Scientist: The target is nucleoid-associated protein JQS30_13870, from the Terrabacteria group.

Target sequence: MFPGGDMQSLLKQAQKMQEDYVQAQQELNESEVTASAGGGLVSATVSGAGELLGVKIDPKAVDPDDVEALEDLVLAAVQAANNEAKKVAEEKLGPISEALGGMGGGMGLPGM

Starting minibinder: SLSPFERFLREHRRIERLFYANAHNARIRAIHLTVLMIYRAALDYEEEYGGGSDEDRAQVAEVARRLIRILRLVARLVRALA

The two are predicted to dock like this:
Amino acid sequence: MFPGGDMQSLLKQAQKMQEDYVQAQQELNESEVTASAGGGLVSATVSGAGELLGVKIDPKAVDPDDVEALEDLVLAAVQAANNEAKKVAEEKLGPISEALGGMGGGMGLPGM
Amino acid sequence: SLSPFERFLREHRRIERLFYANAHNARIRAIHLTVLMIYRAALDYEEEYGGGSDEDRAQVAEVARRLIRILRLVARLVRALA
């Protein structure tokens, strides 16, 4: 009889979760998401892990007398790209999160 | 210096702040329940074996180190979902 039979099962499930997380994180790091604002005047590209990789500004977006308009377009494009990247991350990490949440949440654990 | 089990308790206190910051997210709330289950299991394990033989105490320390790694992985997952 070994101490912590329930503990050993938990640690085994954690090892699988770690393996799945590493795979998902690699896929996210390799993915790219692009979104735009102003009908395409500004676009932003982020990785699936959320790193800003680039911004592209059409010269038509640039009005030297109205820099705030350009700032607004850049912010909008980056926010849109981040929102799309979050969806990609949720799709890749969703199965892992469901497995993790199901460990403790589905059957009325003691003390919860 | 803190024992491995005391370090686990510290890591648990740290991750609780992350769960509170994301309480609106149902998926993260489900993960929080699992972390509470882990916390309870860890307390029970240390209570049962922490006062035992040298081998029992060494096993508690190793389990605590592994549980710390689990909490850090969970924190990375929660931040990615937040």
């Amino acid at each position: 009889m070994f101490p912590g039979g329930d503990m050993q099962s938990l640690l085994k499930q954690a090892q699988k979760m770690q393996e799945d997380y590493v795979q998902a994180q690699q896929e996210l790091n390799e993915s790219e998401v692009t979104a735009s604002a102003g009908g395409g005047l500004v676009s932003a590209t982020v990785s699936g892990a959320g790193e800003l990789l680039g911004v592209k500004i059409d010269p038509k977006a640039v009005d030297p007398d109205d820099v705030e308009a350009l700032e607004d377009l850049v912010l909008a494009a980056v926010q849109a790209a981040n929102n799309e990247a979050k969806k990609v991350a949720e799709e890749k990490l969703g199965p892992i999160s469901e497995a993790l949440g199901g460990m403790g949440g589905g059957m009325g654990l003691p003390g919860m | 210096s803190l024992s491995p089990f005391e370090r686990f308790l510290r890591e648990h206190r740290r991750i609780e702040r992350l769960f509170y910051a994301n309480a609106h997210n149902a998926r993260i709330r489900a993960i929080h329940l699992t972390v509470l289950m882990i916390y309870r299991a860890a307390l029970d394990y240390e209570e049962e074996y922490g006062g035992g033989s040298d081998e029992d105490r060494a096993q508690v320390a190793e389990v605590a180190r592994r549980l710390i790694r689990i909490l850090r992985l969970v924190a990375r997952l929660v931040r990615a979902l937040a």

Colleague: Every structure and binding verdict here comes from computation, not from experiment.

Scientist: With the starting binder as the reference, what do R27K, M37V and L73E do together?

Colleague: On binder helix 2, Arg27 rests against target Ser97, and Met37 against target Met103 and Leu109. Leu73, on helix 3, meets target Met17, Gln18 and Tyr21. The variant ranks far lower and has no reliable bound pose. Shortening one hydrophobic side chain and giving another a charge may be costly, but the effects cannot be separated.

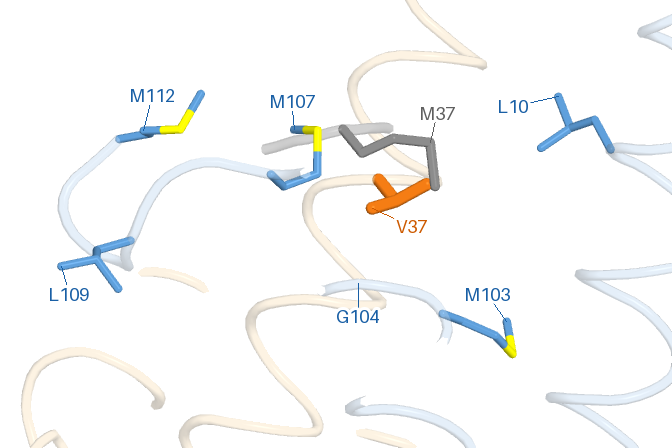
M37V, with the old side chain in gray, the new one in orange, and target residues including Met103 and Leu109 in blue. Dashes in these pictures mark polar contacts in a single prediction; a bond that most other predictions lack is treated as absent in the text.

Scientist: What about Y49N, on helix 2?

Colleague: Binder Tyr49 only grazes target Gly4. The swap is predicted to be very harmful, leaving the binder's placement uncertain. So slight a contact does not explain that; perhaps asparagine, polar and a poor helix former, unsettles the binder itself.

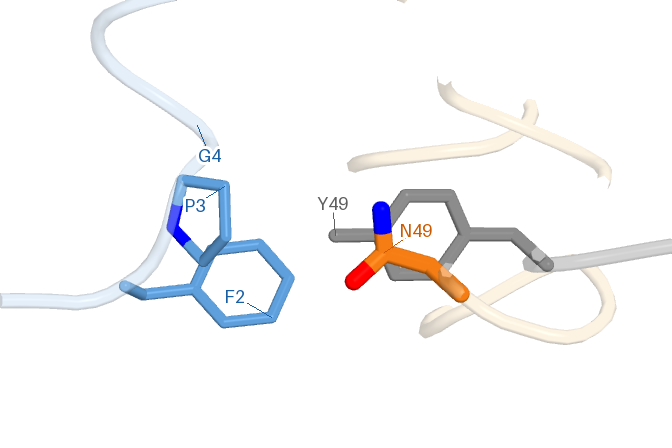
Y49N beside target Phe2, Pro3 and Gly4.

Scientist: Suppose we combine L33R, T34S and L73F.

Colleague: On helix 2, Leu33 has no consistent partner, while Thr34 hydrogen-bonds to the target backbone at Leu100 and Gly104 and touches target Leu100 and Met103. Binder Leu73 covers target Met17, Gln18 and Tyr21. This variant is less likely to bind, by the model, and no clear pose emerges. Losing threonine's methyl group could loosen the fit, though either other swap could be responsible.

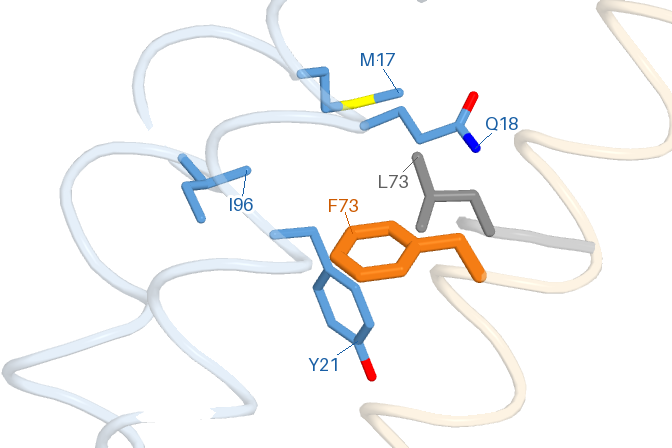
L73F overlaid on the reference pose, near target Met17, Gln18 and Tyr21.

Scientist: How does L81R fare?

Colleague: Leu81, at the end of binder helix 3, brushes target Lys86, Glu90 and Ser97. The modelled interaction gets much weaker. With no dependable pose, the cause is unclear, but a long, charged side chain may disturb packing at this end of the binder.

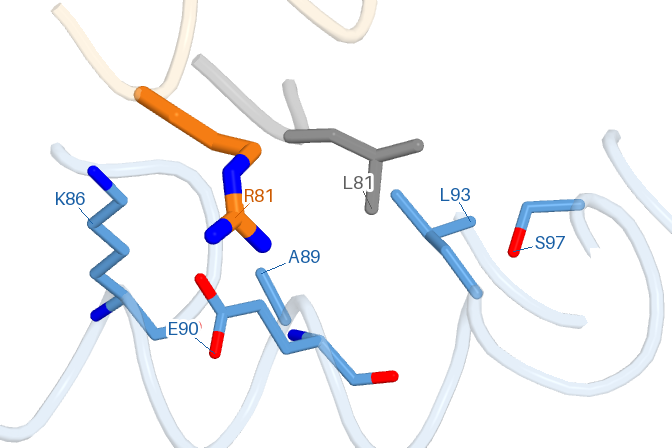
L81R overlaid on the reference pose, near target Lys86, Glu90, Leu93 and Ser97.

Scientist: And I70F, in the middle of helix 3?

Colleague: Binder Ile70 sits against target Ala14. This variant ranks higher and becomes the reference. Phenylalanine keeps that contact and also reaches target Leu100, although binder Leu73 loses target Met17. The larger ring probably fills hydrophobic space between two helical stretches of the target.

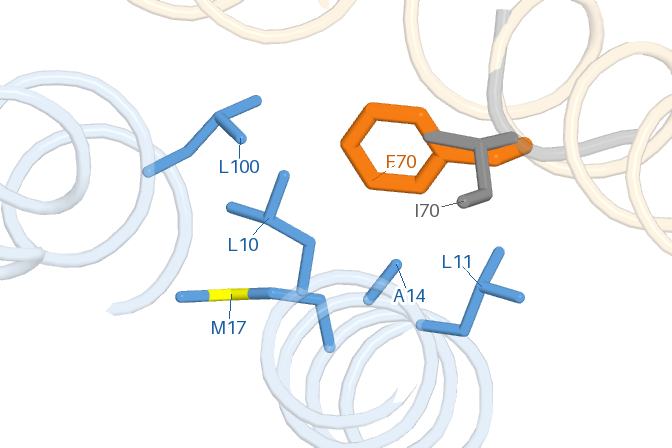
I70F among target Leu10, Leu11, Ala14, Met17 and Leu100.

Scientist: With Phe70 in the binder, what does T34L do?

Colleague: Here binder Thr34 hydrogen-bonds to the backbone of target Leu100, Gly101 and Gly104, and touches target Met103. Binding becomes far less likely, by the model, and there is no convincing pose. Leucine lacks the hydroxyl for those bonds and may be too bulky so near the target backbone.

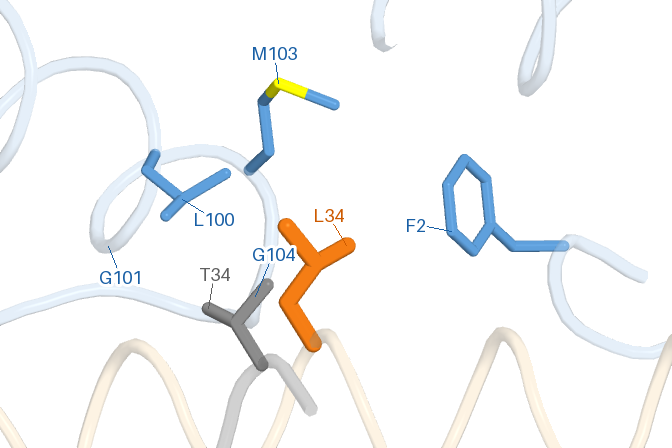
T34L near target Leu100, Gly101, Met103 and Gly104.

Scientist: What happens with A42Y?

Colleague: Ala42, on binder helix 2, scarcely reaches target Met7. The swap is predicted to be harmless but no real gain, so it is not kept. Tyrosine settles against that methionine, while binder Arg27 loses a salt bridge to target Glu98. The two changes may offset each other.

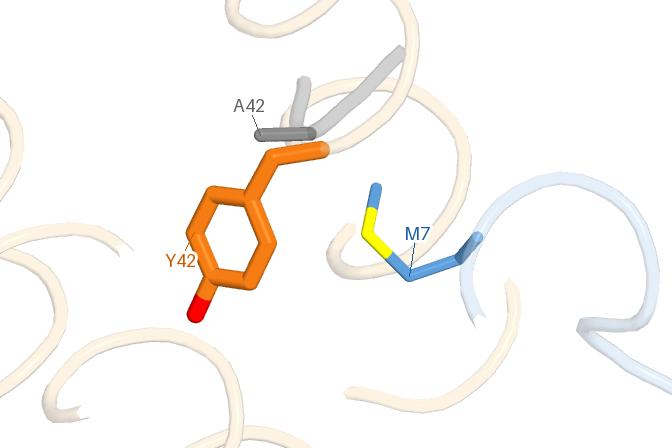
A42Y beside target Met7.

Scientist: How does Y49F compare with the reference?

Colleague: Binder Tyr49 lightly touches Pro3 and Gly4 in the target's N-terminal loop. The ranking is about the same, and the reference stays. Phenylalanine just skims target Gly4, and the tyrosine hydroxyl appears dispensable.

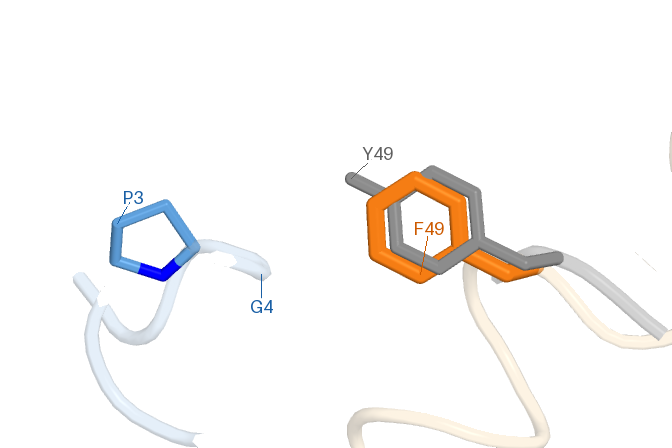
Y49F with target Pro3 and Gly4.

Scientist: And Y49L?

Colleague: It replaces the same tyrosine at the edge of target Pro3 and Gly4. The modelled interaction is essentially unchanged, and the swap is not carried forward. Leucine makes no lasting target contact. Since leucine and phenylalanine are tolerated here, while asparagine is not in the starting binder, this position may need hydrophobic bulk mainly for the binder's own fold.

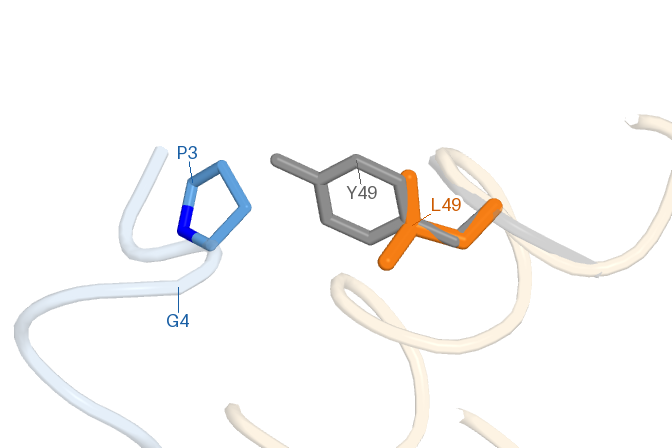
Y49L with target Pro3 and Gly4.

Scientist: What does A80Q do, near the end of helix 3?

Colleague: Binder Ala80 makes only glancing contact with target Leu93. The swap is predicted to be helpful and joins I70F in the reference. Glutamine hydrogen-bonds to target Tyr21 and Gln25 while lying against Tyr21 and Leu93. Its length seems to bring the amide to polar partners that alanine cannot reach.

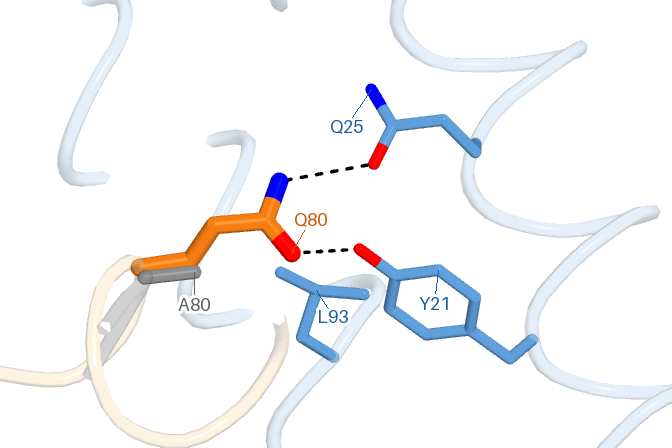
A80Q with target Tyr21, Gln25 and Leu93.

Scientist: What if that position takes aspartate, Q80D?

Colleague: Binder Gln80 has those bonds to target Tyr21 and Gln25, plus its packing against Tyr21 and Leu93. The variant ranks lower, so glutamine stays. Aspartate retains the hydrogen bonds and the Leu93 contact but stops packing against Tyr21. Elsewhere, binder Arg76 picks up target Tyr21, and binder Leu81 target Ser97. Hydrogen bonds alone seem insufficient: a shorter side chain covers less surface, and a charge is costly to shield from water.

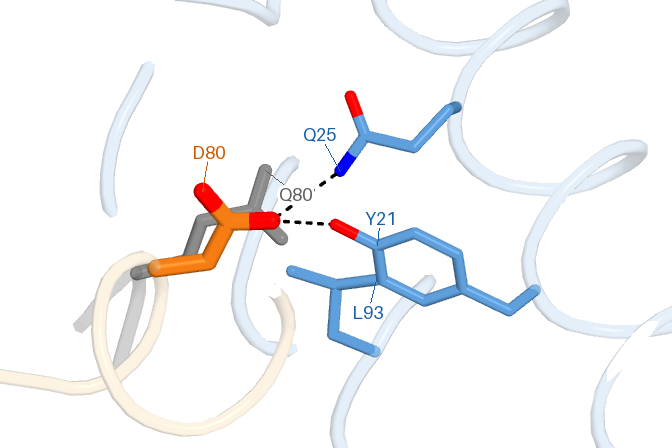
Q80D with target Tyr21, Gln25 and Leu93.

Scientist: Take A30T, I31W and T34S, all on helix 2.

Colleague: Ala30 faces target Gly101, and Ile31 meets target Ser97 and Leu100. Thr34 bonds to the backbone of target Leu100 and Gly101 and touches target Met103. The modelled interaction gets far weaker, and the binder shifts. Its Thr30 now meets target Ile96 and Leu100, its Trp31 lies by target Asp20, Tyr21 and Ala24, bonding to Asp20, and its Ser34 makes none of the backbone bonds. Tryptophan may be too large for the original fit, though no swap is isolated here.

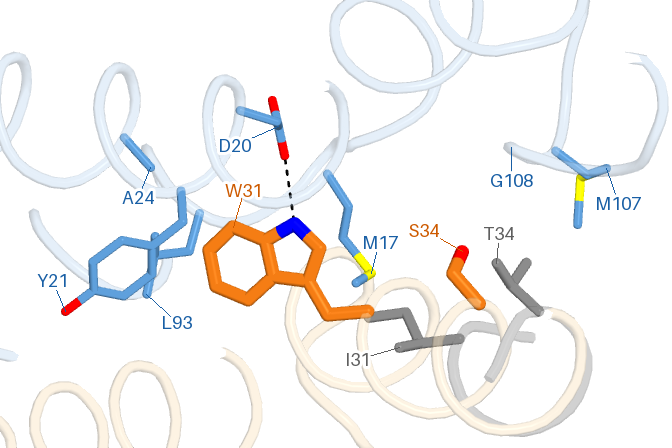
I31W and T34S with target residues including Met17, Asp20, Tyr21 and Ala24.

Scientist: How about Y45V, R69S and Q80T?

Colleague: Tyr45, on helix 2, leans on target Met7, and Arg69, on helix 3, grazes target Gln18. Binder Gln80 bonds to target Tyr21 and Gln25. Together the swaps are predicted to be harmful. Val45 touches target Phe2 and Met7, and Ser69 bonds to target Gln18, but Thr80 keeps only target Leu93. Binder Arg27 also loses a salt bridge to target Glu90. Those polar losses plausibly outweigh the gains.

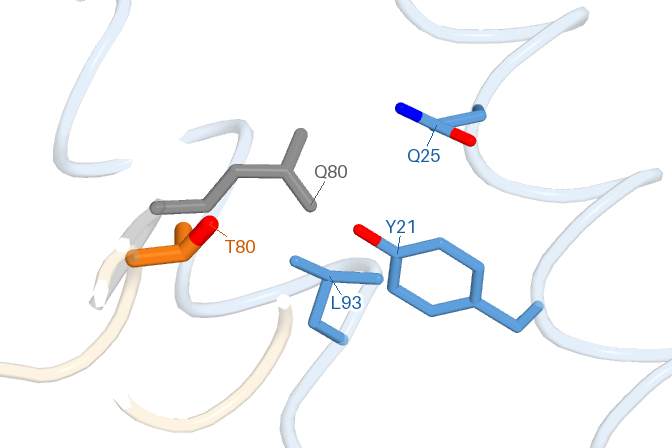
Q80T with target Tyr21, Gln25 and Leu93.

Scientist: What comes of M37D, A41Q and L77F?

Colleague: On helix 2, Met37 contacts target Gly104 and Met107, and Ala41 target Phe2. On helix 3, Leu77 nestles among target Tyr21, Leu93 and Ser97. This combination ranks much lower. Asp37 keeps the same neighbors, Gln41 makes only faint contacts, and Phe77 adds target Ile96 and Leu100. However, binder Arg27 and Ile31 lose target Ser97, and binder Val74 loses target Leu100. The ring may crowd them out, or aspartate may be ill suited to its nonpolar surroundings.

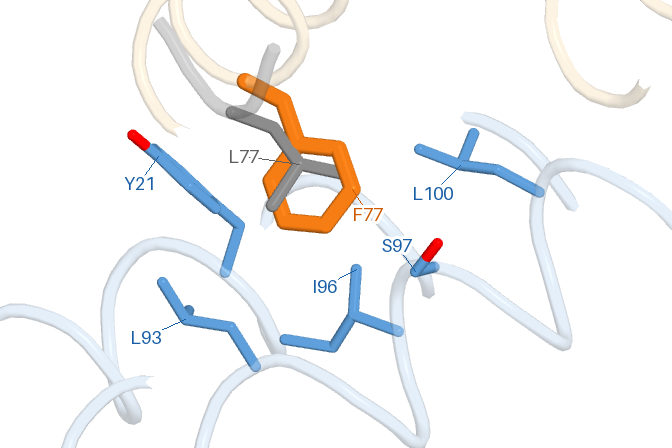
L77F among target Tyr21, Leu93, Ile96, Ser97 and Leu100.

Scientist: And L67Y alone?

Colleague: Leu67, on binder helix 3, presses against target Leu11. By the model, the variant is much less likely to bind. Tyrosine hardly engages that leucine, and despite some gains elsewhere, binder Ile38 and Val74 lose target Leu10 and Leu100, respectively. A bulky ring with a polar tip probably disrupts a close hydrophobic fit.

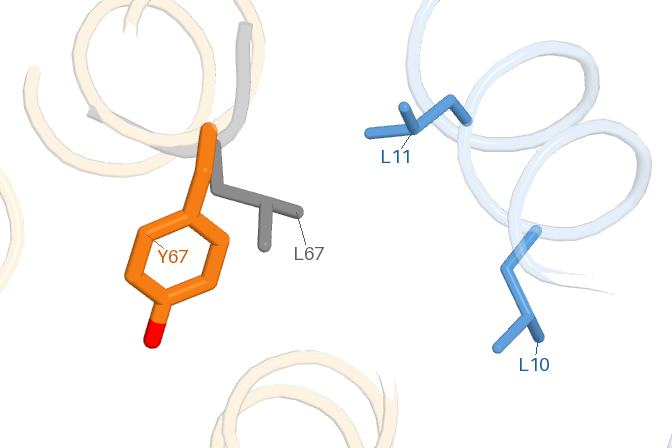
L67Y beside target Leu10 and Leu11.

Scientist: What about Q59K, R76Y and Q80V, along helix 3?

Colleague: Gln59 brushes target Gln8, Arg76 brushes target Tyr21, and Gln80 bonds to target Tyr21 and Gln25. The set is predicted to be very harmful. Lys59 finds no stable partner. Tyr76 lies against target Tyr21 and Leu93 and bonds to Gln25, while Val80 touches target Glu90 and Leu93 without hydrogen bonds. Binder Arg27 loses its salt bridge, and both it and Ile31 leave target Ser97. The new tyrosine contacts apparently cannot make up for the losses.

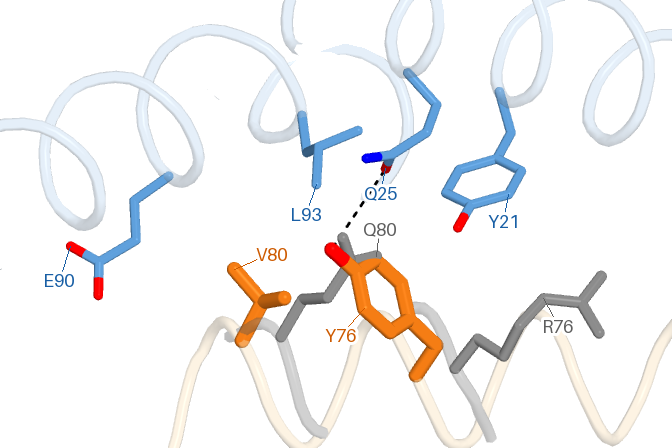
Q80V and R76Y with target Tyr21, Gln25, Glu90 and Leu93.

Scientist: How do M37R, I38Y and L73M fare?

Colleague: On helix 2, Met37 touches target Gly104 and Met107, and Ile38 target Leu10. On helix 3, Leu73 meets target Gln18 and Tyr21. The modelled interaction gets stronger, making this the reference. Arg37 hydrogen-bonds to the backbone of target Met103. Tyr38 bonds to the backbone of target Leu10 and Ala14 and packs against both, as well as Met103. Flexible Met73 adds target Met17. Binder Leu33 gains target Leu109, while binder Thr34 gives up its bond to target Gly101. The added backbone bonds and broader packing may both help, but no single swap can take the credit.

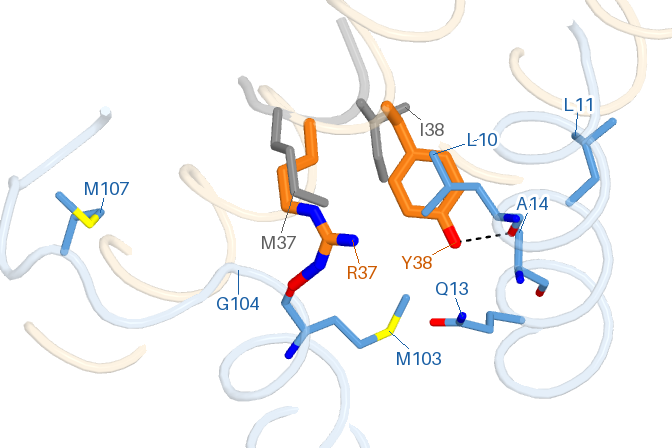
I38Y and M37R with target residues including Leu10, Ala14 and Met103.

Scientist: Which design is best overall?

Colleague: That one, carrying M37R, I38Y, I70F, L73M and A80Q. It ranks far higher than the start, and its interface is predicted with confidence.

Final sequence: SLSPFERFLREHRRIERLFYANAHNARIRAIHLTVLRYYRAALDYEEEYGGGSDEDRAQVAEVARRLIRFLRMVARLVRQLA

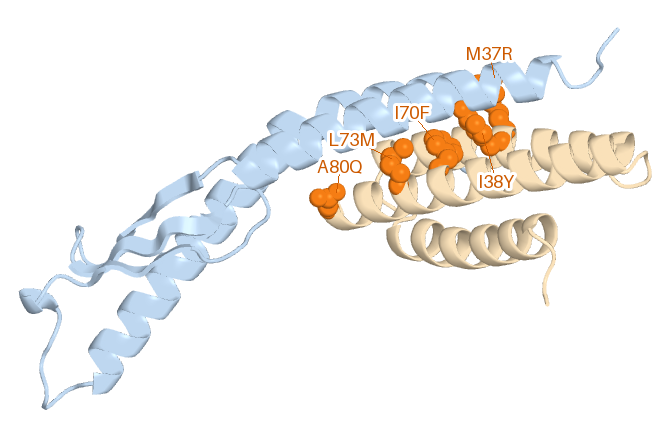
The whole final complex, with the target pale blue, the binder pale orange and side chains that differ from the start as orange spheres.

Scientist: So what does this target want from a binder?

Colleague: The predictions favor a hydrophobic face on two helices, supported by well-placed hydrogen bonds. On binder helix 3, Val63 and Leu67 cover target Met7 and Leu11, an aromatic ring at 70 spans target Ala14 and Leu100, and Met73 and Leu77 flank target Tyr21. Position 80 does best with glutamine, neutral and long enough to pack while bonding to target Tyr21 and Gln25.

On binder helix 2, they favor Ala30 and Ile31 against the target helix around Leu100, a small hydroxyl-bearing Thr34 for backbone bonds, and Arg27 paired with target Glu90. Binder Arg37 and Tyr38 also bond to the target backbone, though their benefit is seen only together with Met73.

The predictions argue against leucine at binder position 34, tyrosine at 67, aspartate at 80, arginine at 81 and asparagine at 49, where sizeable hydrophobic residues are tolerated. Large rings at 31 and 77 are suspect too, but only from combined swaps. Extra bulk seems to be favored where it fills space without displacing the main contacts around it.